Nanobody variants against a VRR-NUC domain-containing protein

The surface that the nanobody covered on this VRR-NUC domain-containing protein combined helices bearing aromatic, aliphatic and charged side chains with loops carrying tyrosines, prolines and further charges.

Target sequence: MIKEYLYPPDEPTKALEDDHLVNFTTWFNHWYPDVYWFHVPNENGGKAGKQYFMRQQAKGLRKGVADIVILHRGRNGEPFGVIEMKRETKKLSSPVSKEQIECLSAVSAQGGFAAVAYGFHCAKLAVIDFLGPSTISIK

Starting nanobody: QLQLVESGGGLVQAGGSMRLSCAASRNISSLAVGWHRQAPGKQRELVAKIFDRMTLYADSVKGRFTISRDNTKNTVYLQMNSLKVEDTAVYYCAALDQDRAAEYWGQGTQVTVSS

Backbone model:
């Protein structure tokens, strides 16, 4: 089942998905330093052009892969997890594409954790649901 | 550390009402706070959550349950109306401090709905 983390603030920020991903990376590395995870870039600047994108696809780049891949077992026995990052509201966000749904569904079909998180704060909630609290924060 | 203590559970007739309280040991205004429940033989499920001014409810309780927060008392409430036998469960209060990657749980309070 694909989980949705949608808690739009009264005054949403104008931060882009990239800004939320930067904040998430700093937070995740700090609180979960022993968890192997990575960001899958969906764009490499656009200015590289059509030939660059075609070459990346020839090397296995796939549309709609979730932004955040976590190669760690979840606290409820999930073998791994992925999170698709969005902006803080559905209105500010691009729709969840068909390709993104395909990725999330494939992960969920394997018993993995699959979520869409609307903003940095929602991505943090998703990680805590998936992995449990940080062992650092317990202290 | 954050300590959460639930209260207000007990026995109630079907169709009745009950209010649960979750008292926190410190300010919880910046946390995501929710109620979960676990019926015998079932997995624990989210019932309601409040974060800032936003609330979320499980489909099975929409229109019957209301979550609210009194930040001056560091307390979150769950008002449960039109109770059904299937609402019988242990109800747990949980708070997430997403900034510190922390999760806190109360000990739970039993709610039993008799027909």
């Amino acid at each position: 089942m694909i989980k949705e983390y949608l808690y739009p603030p009264d005054e949403p920020t104008k931060a882009l998905e990239d800004d939320h991903l930067v904040n998430f990376t700093t937070w995740f590395n700090h609180w979960y330093p022993d968890v192997y995870w990575f960001h899958v870039p969906n764009e490499n600047g656009g200015k590289a052009g059509k030939q660059y994108f075609m070459r990346q696809q020839a090397k296995g780049l796939r549309k709609g892969v979730a932004d955040i891949v976590i190669l760690h077992r979840g606290r409820n026995g999930e073998p791994f997890g992925v999170i698709e990052m969005k902006r803080e509201t559905k209105k500010l966000s691009s729709p969840v594409s068909k390709e993104q749904i395909e990725c999330l569904s494939a992960v969920s079909a394997q018993g993995g954790f699959a979520a869409v998180a609307y903003g940095f704060h929602c991505a943090k909630l998703a990680v805590i649901d998936f992995l449990g609290p940080s062992t650092i924060s317990i202290k | 550390q954050l300590q959460l203590v639930e209260s207000g559970g007990g026995l109630v007739q079907a169709g009745g009402s009950m209010r649960l309280s979750c008292a926190a040991s410190r300010n919880i205004s910046s946390l995501a706070v929710g109620w979960h429940r676990q019926a015998p033989g079932k997995q624990r499920e989210l019932v309601a959550k409040i974060f800032d001014r936003m609330t979320l409810y499980a489909d099975s309780v929409k229109g019957r349950f209301t979550i609210s927060r009194d930040n001056t008392k560091n307390t979150v409430y769950l008002q449960m109306n039109s109770l059904k036998v299937e609402d019988t469960a242990v109800y747990y209060c949980a708070a997430l401090d997403q900034d510190r990657a922390a999760e806190y749980w109360g000990q739970g309070t039993q709610v039993t709905v008799s027909s």

Residues were numbered sequentially along each chain, without an antibody scheme. The binder's CDR2 lay against the target loop around Tyr7, while CDR3 covered the helical residues Trp27, Trp31, Lys124, Leu125 and Ile128. All structures and changes in binding were computed, and none was checked by measurement. Each mutant was built on and compared with the incumbent, the best design so far.

The first mutant changed binder leucine 56 to glycine and aspartate 97 to tyrosine. The old residues only grazed target Tyr7 and Ile128, respectively. Computed binding went down sharply. No reliable pose emerged, and such marginal contacts did not explain the loss, though either residue might have supported its loop's shape.

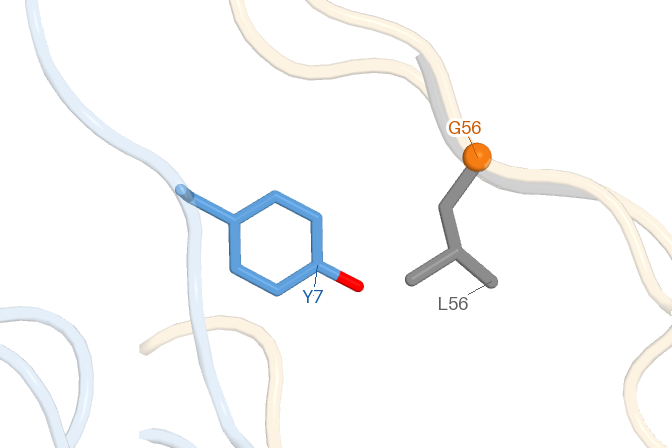
Leucine 56 to glycine is laid onto the earlier pose near target Tyr7, with the old side chain gray, the new residue orange and the target's residues blue. These views use one predicted model apiece and draw its polar contacts as dashes; the description keeps to bonds found in a majority of the models.

In CDR3, leucine 96 to phenylalanine was paired with aspartate 99 to tryptophan. Leu96 had rested against target Leu125 and Ile128, while Asp99 had made backbone hydrogen bonds to Trp27 and Trp31 and a salt bridge with Lys124. Predicted affinity fell steeply, and the binder could not be placed with confidence. Added bulk or the missing charge could have been responsible.

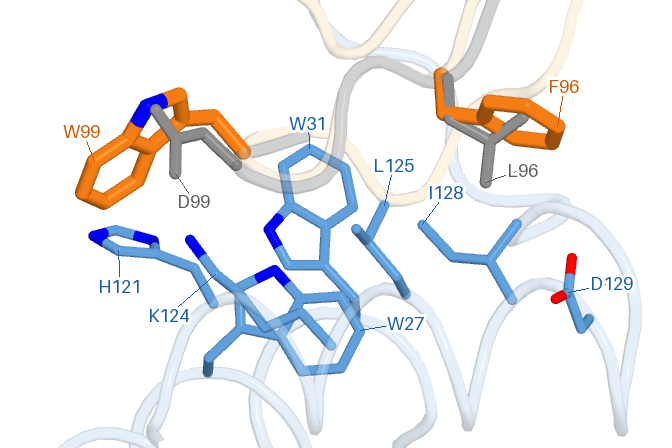
Leucine 96 to phenylalanine and aspartate 99 to tryptophan are shown with target Trp27, Trp31, Lys124, Leu125 and Ile128.

Lysine 49 to glycine and arginine 100 to methionine replaced binder side chains lying against target Tyr7 and Trp31, respectively. By the model, this mutant was less likely to bind. Its pose was uncertain, and the effects of the two edits, each removing a positive charge, could not be separated.

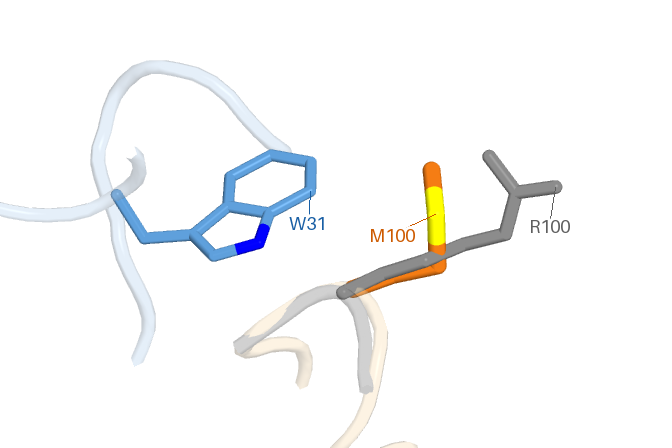
Arginine 100 to methionine is shown beside target Trp31.

A CDR2 mutant combined lysine 49 to alanine with phenylalanine 51 to glutamate. Both old residues touched target Tyr7, and the phenylalanine also reached His121 and Leu125. The pair was expected to hurt badly. No dependable structure resulted, but putting a carboxylate in place of a ring on a largely nonpolar patch plausibly contributed.

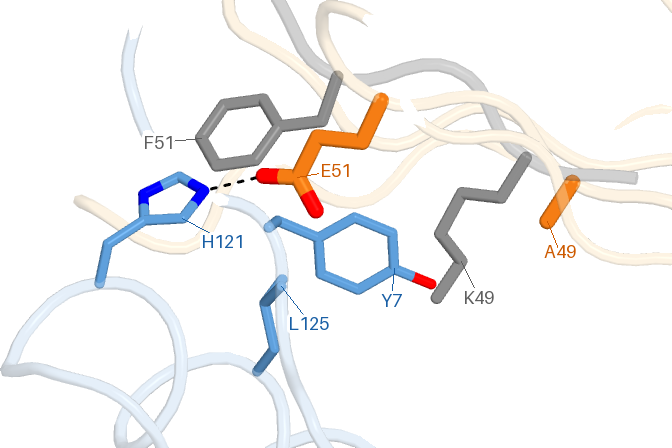
Lysine 49 to alanine and phenylalanine 51 to glutamate appear with target Tyr7, His121 and Leu125.

Next came lysine 49 to histidine with alanine 102 to leucine. The lysine had leaned on target Tyr7, and the alanine had brushed Ile128, Pro133 and Ser137. Predicted affinity fell far below the incumbent's. With the pose unresolved, crowding by leucine and loss of the lysine both remained possible causes.

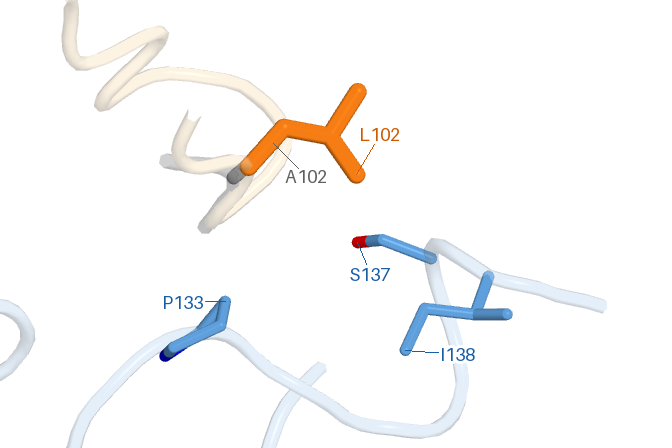
Alanine 102 to leucine is shown near target Pro133, Ser137 and Ile138.

Alanine 101 to glycine and alanine 102 to threonine altered neighbors in CDR3. Ala101 had nestled among target Trp27, Trp31 and Tyr32, with a backbone-to-backbone hydrogen bond to Ser134, whereas Ala102 made only glancing contacts. Computed binding went down a long way, leaving no trustworthy pose. Glycine may have vacated the aromatic niche and loosened the loop, or threonine may have fitted poorly.

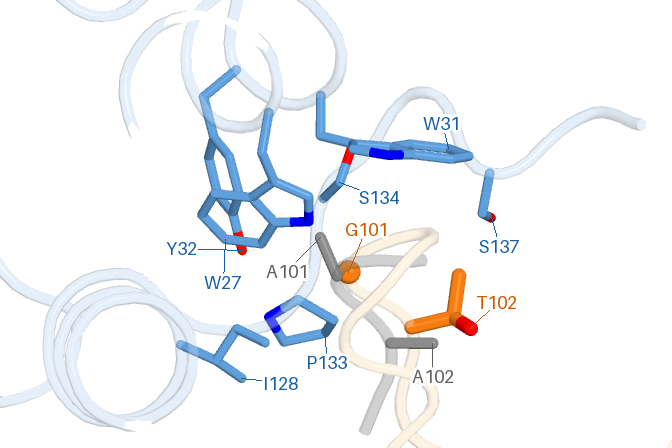
Alanine 101 to glycine and alanine 102 to threonine appear with target Trp27, Trp31, Tyr32, Pro133 and Ser134.

The single edit methionine 54 to alanine shortened a CDR2 residue touching target Tyr7 and Pro8. Predicted affinity stayed about level. Alanine kept both contacts, suggesting that the rest of the methionine added little.

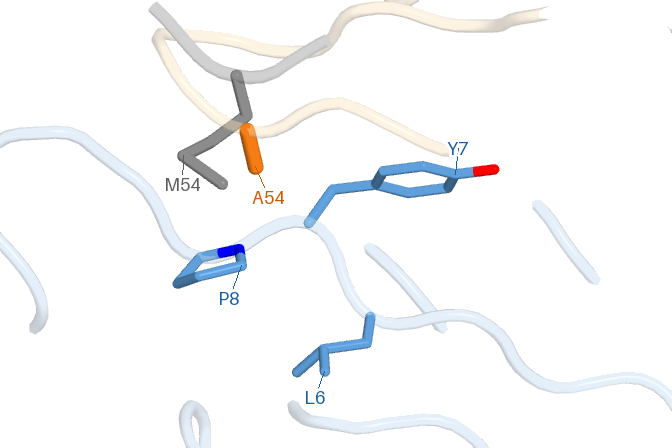
Methionine 54 to alanine is shown with target Leu6, Tyr7 and Pro8.

Arginine 100 to serine trimmed a binder side chain resting on target Trp31. The edit was expected neither to help nor to hurt. Serine still met the tryptophan, so length and charge both seemed dispensable here.

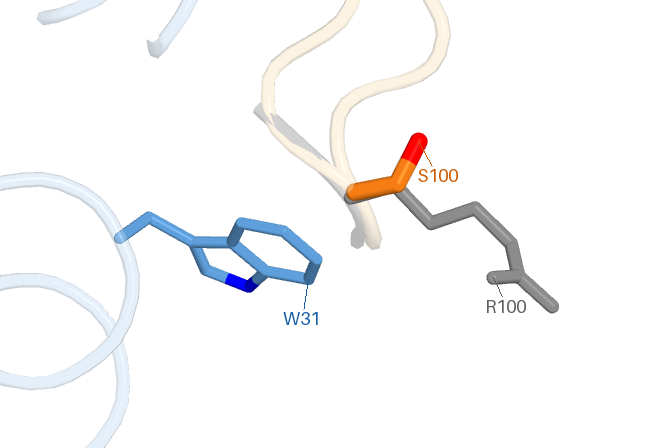
Arginine 100 to serine appears next to target Trp31.

Lysine 49 to isoleucine put a branched hydrocarbon where the binder's lysine had met target Tyr7. The modelled interface deteriorated. Isoleucine retained that contact, but binder Phe51 lost target Leu125 and binder Met54 lost Tyr7, suggesting that the lysine helped seat CDR2.

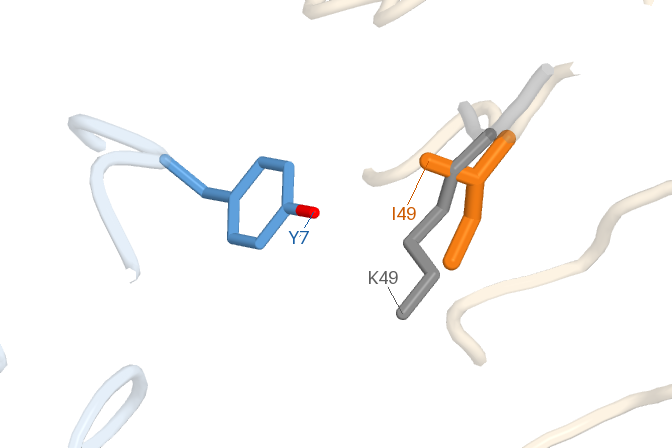
Lysine 49 to isoleucine is shown against target Tyr7.

Another mutant carried arginine 53 to tyrosine and arginine 100 to leucine. The first arginine had formed a salt bridge with target Asp10, and the second had touched Trp31. Computed binding hardly moved. Tyrosine lay against Asp10 and hydrogen-bonded to it, perhaps compensating for the salt bridge, while leucine maintained the Trp31 contact.

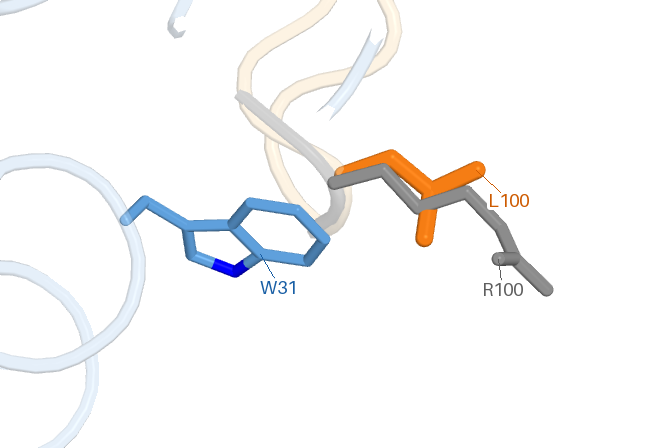
Arginine 100 to leucine is shown with target Trp31.

Lysine 49 to methionine gave the binder an uncharged chain of similar shape at its contact with target Tyr7. Predicted affinity fell. Methionine still touched Tyr7, but binder Phe51 parted from Tyr7 and Leu125, and binder Leu96 from target Ile128. As neither hydrophobic replacement served, the lysine's charged tip probably mattered.

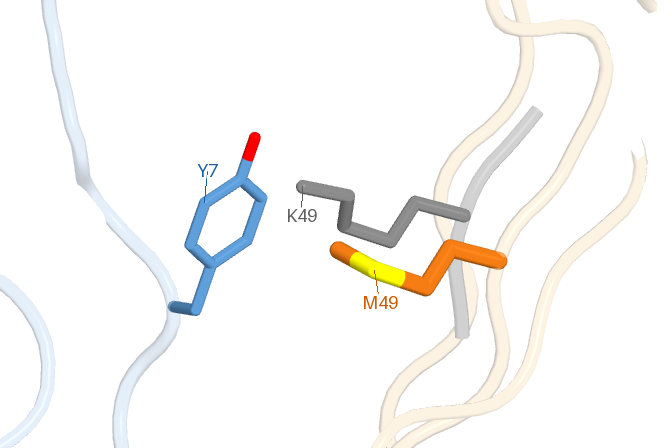
Lysine 49 to methionine appears beside target Tyr7.

Glutamine 98 to valine was combined with arginine 100 to methionine. Binder Gln98 had contacted target Lys124 and Leu125 and made a backbone hydrogen bond to Trp27, while the arginine lay on Trp31. By the model, the mutant was about as likely to bind, so the start remained the incumbent. Both new residues preserved those contacts and valine added target His121, possibly offset by binder Phe51 losing Leu125.

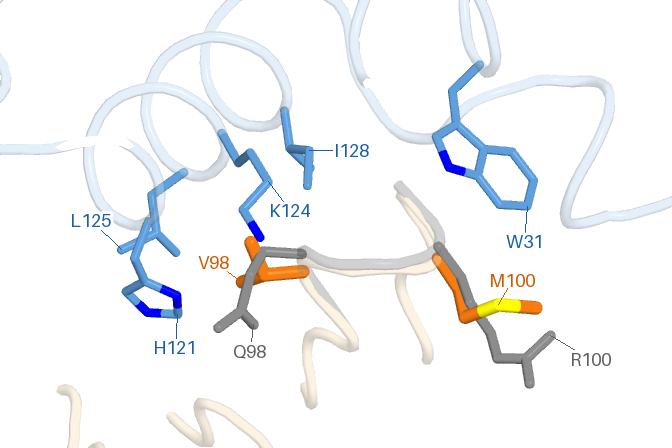
Glutamine 98 to valine and arginine 100 to methionine are shown with target Trp31, His121, Lys124 and Leu125.

Aspartate 52 to arginine then accompanied glutamine 98 to valine. Binder Asp52 had sat near the like charge of target Asp10, and the glutamine against Lys124 and Leu125. Computed binding went up greatly, and both edits were carried into a new incumbent. Arg52 formed a salt bridge with target Glu88, hydrogen-bonded to the Tyr7 backbone and touched Pro9 and His121. Val98 kept the glutamine's contacts and added target Ile128. Elsewhere, binder Ala101 settled against target Ser134, and binder Phe51 lost His121. Replacing repulsion with attraction was the likeliest explanation, since valine had appeared in a neutral pair, but neither edit was tested alone.

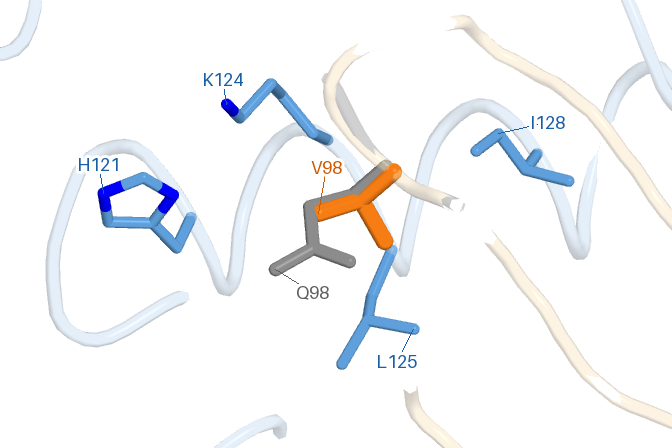
Glutamine 98 to valine appears with target His121, Lys124, Leu125 and Ile128.

Leucine 96 to glutamine changed a CDR3 residue that, in this incumbent, touched target Ile128. The modelled interface improved, and this mutant became the incumbent. Glutamine lay along Leu125 and Ile128 and hydrogen-bonded to target Asp129, apparently suiting a hydrophobic patch with an acidic edge. Binder Ala32 gained contact with Leu125 and binder Arg52 a hydrogen bond to His121, although binder Glu103 came near the like charge of Asp129.

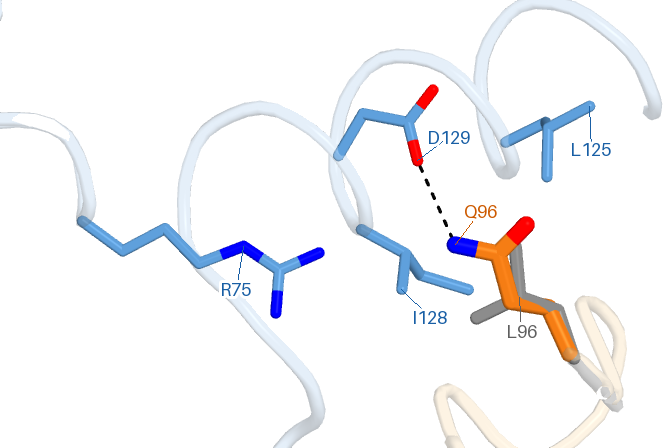
Leucine 96 to glutamine is shown among target Arg75, Leu125, Ile128 and Asp129.

Arginine 53 to methionine and glutamate 103 to methionine replaced the binder's salt-bridge partners for target Asp10 and Arg75, respectively. The glutamate had also touched Pro133 and sat near Asp129. Predicted affinity fell sharply. Met53 rested on Asp10 and Met103 on Ile128 and Pro133, while binder Arg52 lost its hydrogen bond to His121. Nonpolar contact apparently could not replace the polar interactions, even with a repulsion relieved, though each edit's share was unknown.

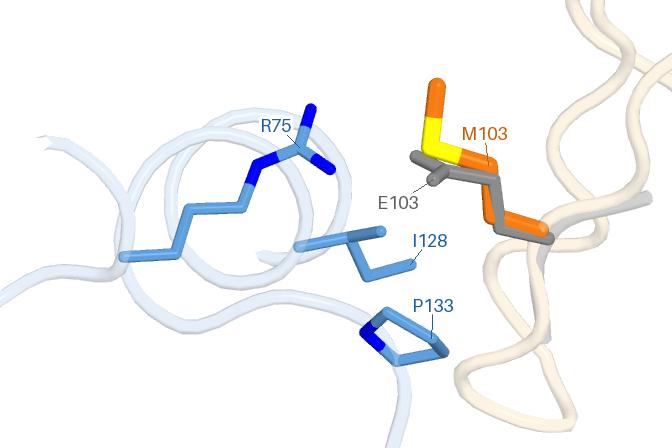
Glutamate 103 to methionine appears with target Arg75, Ile128 and Pro133.

Valine 98 to isoleucine enlarged the binder residue set against target Lys124, Leu125 and Ile128. Computed binding was essentially unchanged, and valine stayed. Isoleucine additionally reached target His121, but binder Asp99 lost its backbone hydrogen bond to Trp27, and the two changes may have cancelled.

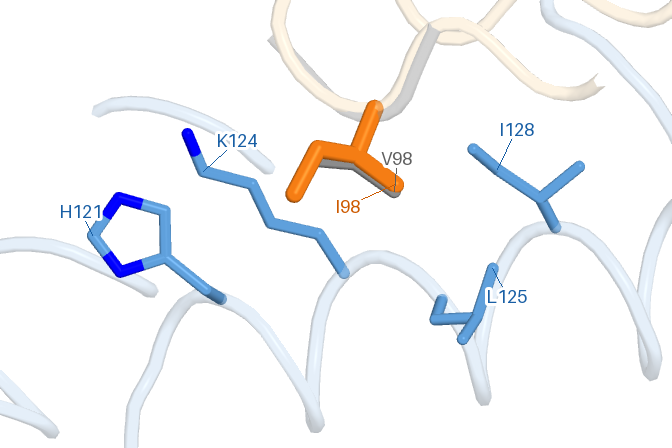
Valine 98 to isoleucine is shown with target His121, Lys124, Leu125 and Ile128.

The best design overall carried aspartate 52 to arginine, leucine 96 to glutamine and glutamine 98 to valine. Its predicted binding was far better than the start's, and its interface was modelled with confidence.

Final nanobody: QLQLVESGGGLVQAGGSMRLSCAASRNISSLAVGWHRQAPGKQRELVAKIFRRMTLYADSVKGRFTISRDNTKNTVYLQMNSLKVEDTAVYYCAAQDVDRAAEYWGQGTQVTVSS

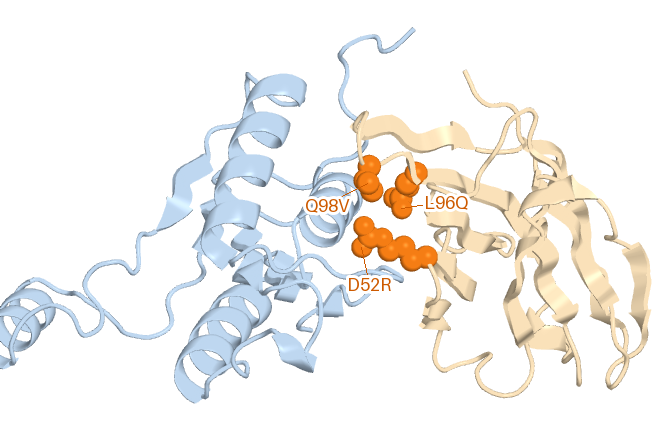
The whole final complex is shown with the target pale blue, the binder pale orange and the side chains that differ from the start as orange spheres.

The predictions favored a binder that covered the target's nonpolar patches and matched the charges around them. In CDR2, that meant Phe51 against target Tyr7 and Leu125, Arg52 reaching Glu88, a hydrogen-bonding or positive residue at 53 facing Asp10, and Lys49, which formed a salt bridge with Asp129 in the final model. In CDR3, it meant glutamine at 96 and a branched aliphatic residue at 98 along the target helix, Asp99 and Glu103 opposite target Lys124 and Arg75, and Ala101 in the aromatic niche. Binder positions 54 and 100 tolerated smaller side chains. The predictions argued against replacing Lys49 and, on the weaker evidence of paired edits, against acids at 51 or 52, bulky aromatics at 96, 97 or 99, glycine at 56 or 101, larger residues at 102, and stripping the charges from 53 and 103 together.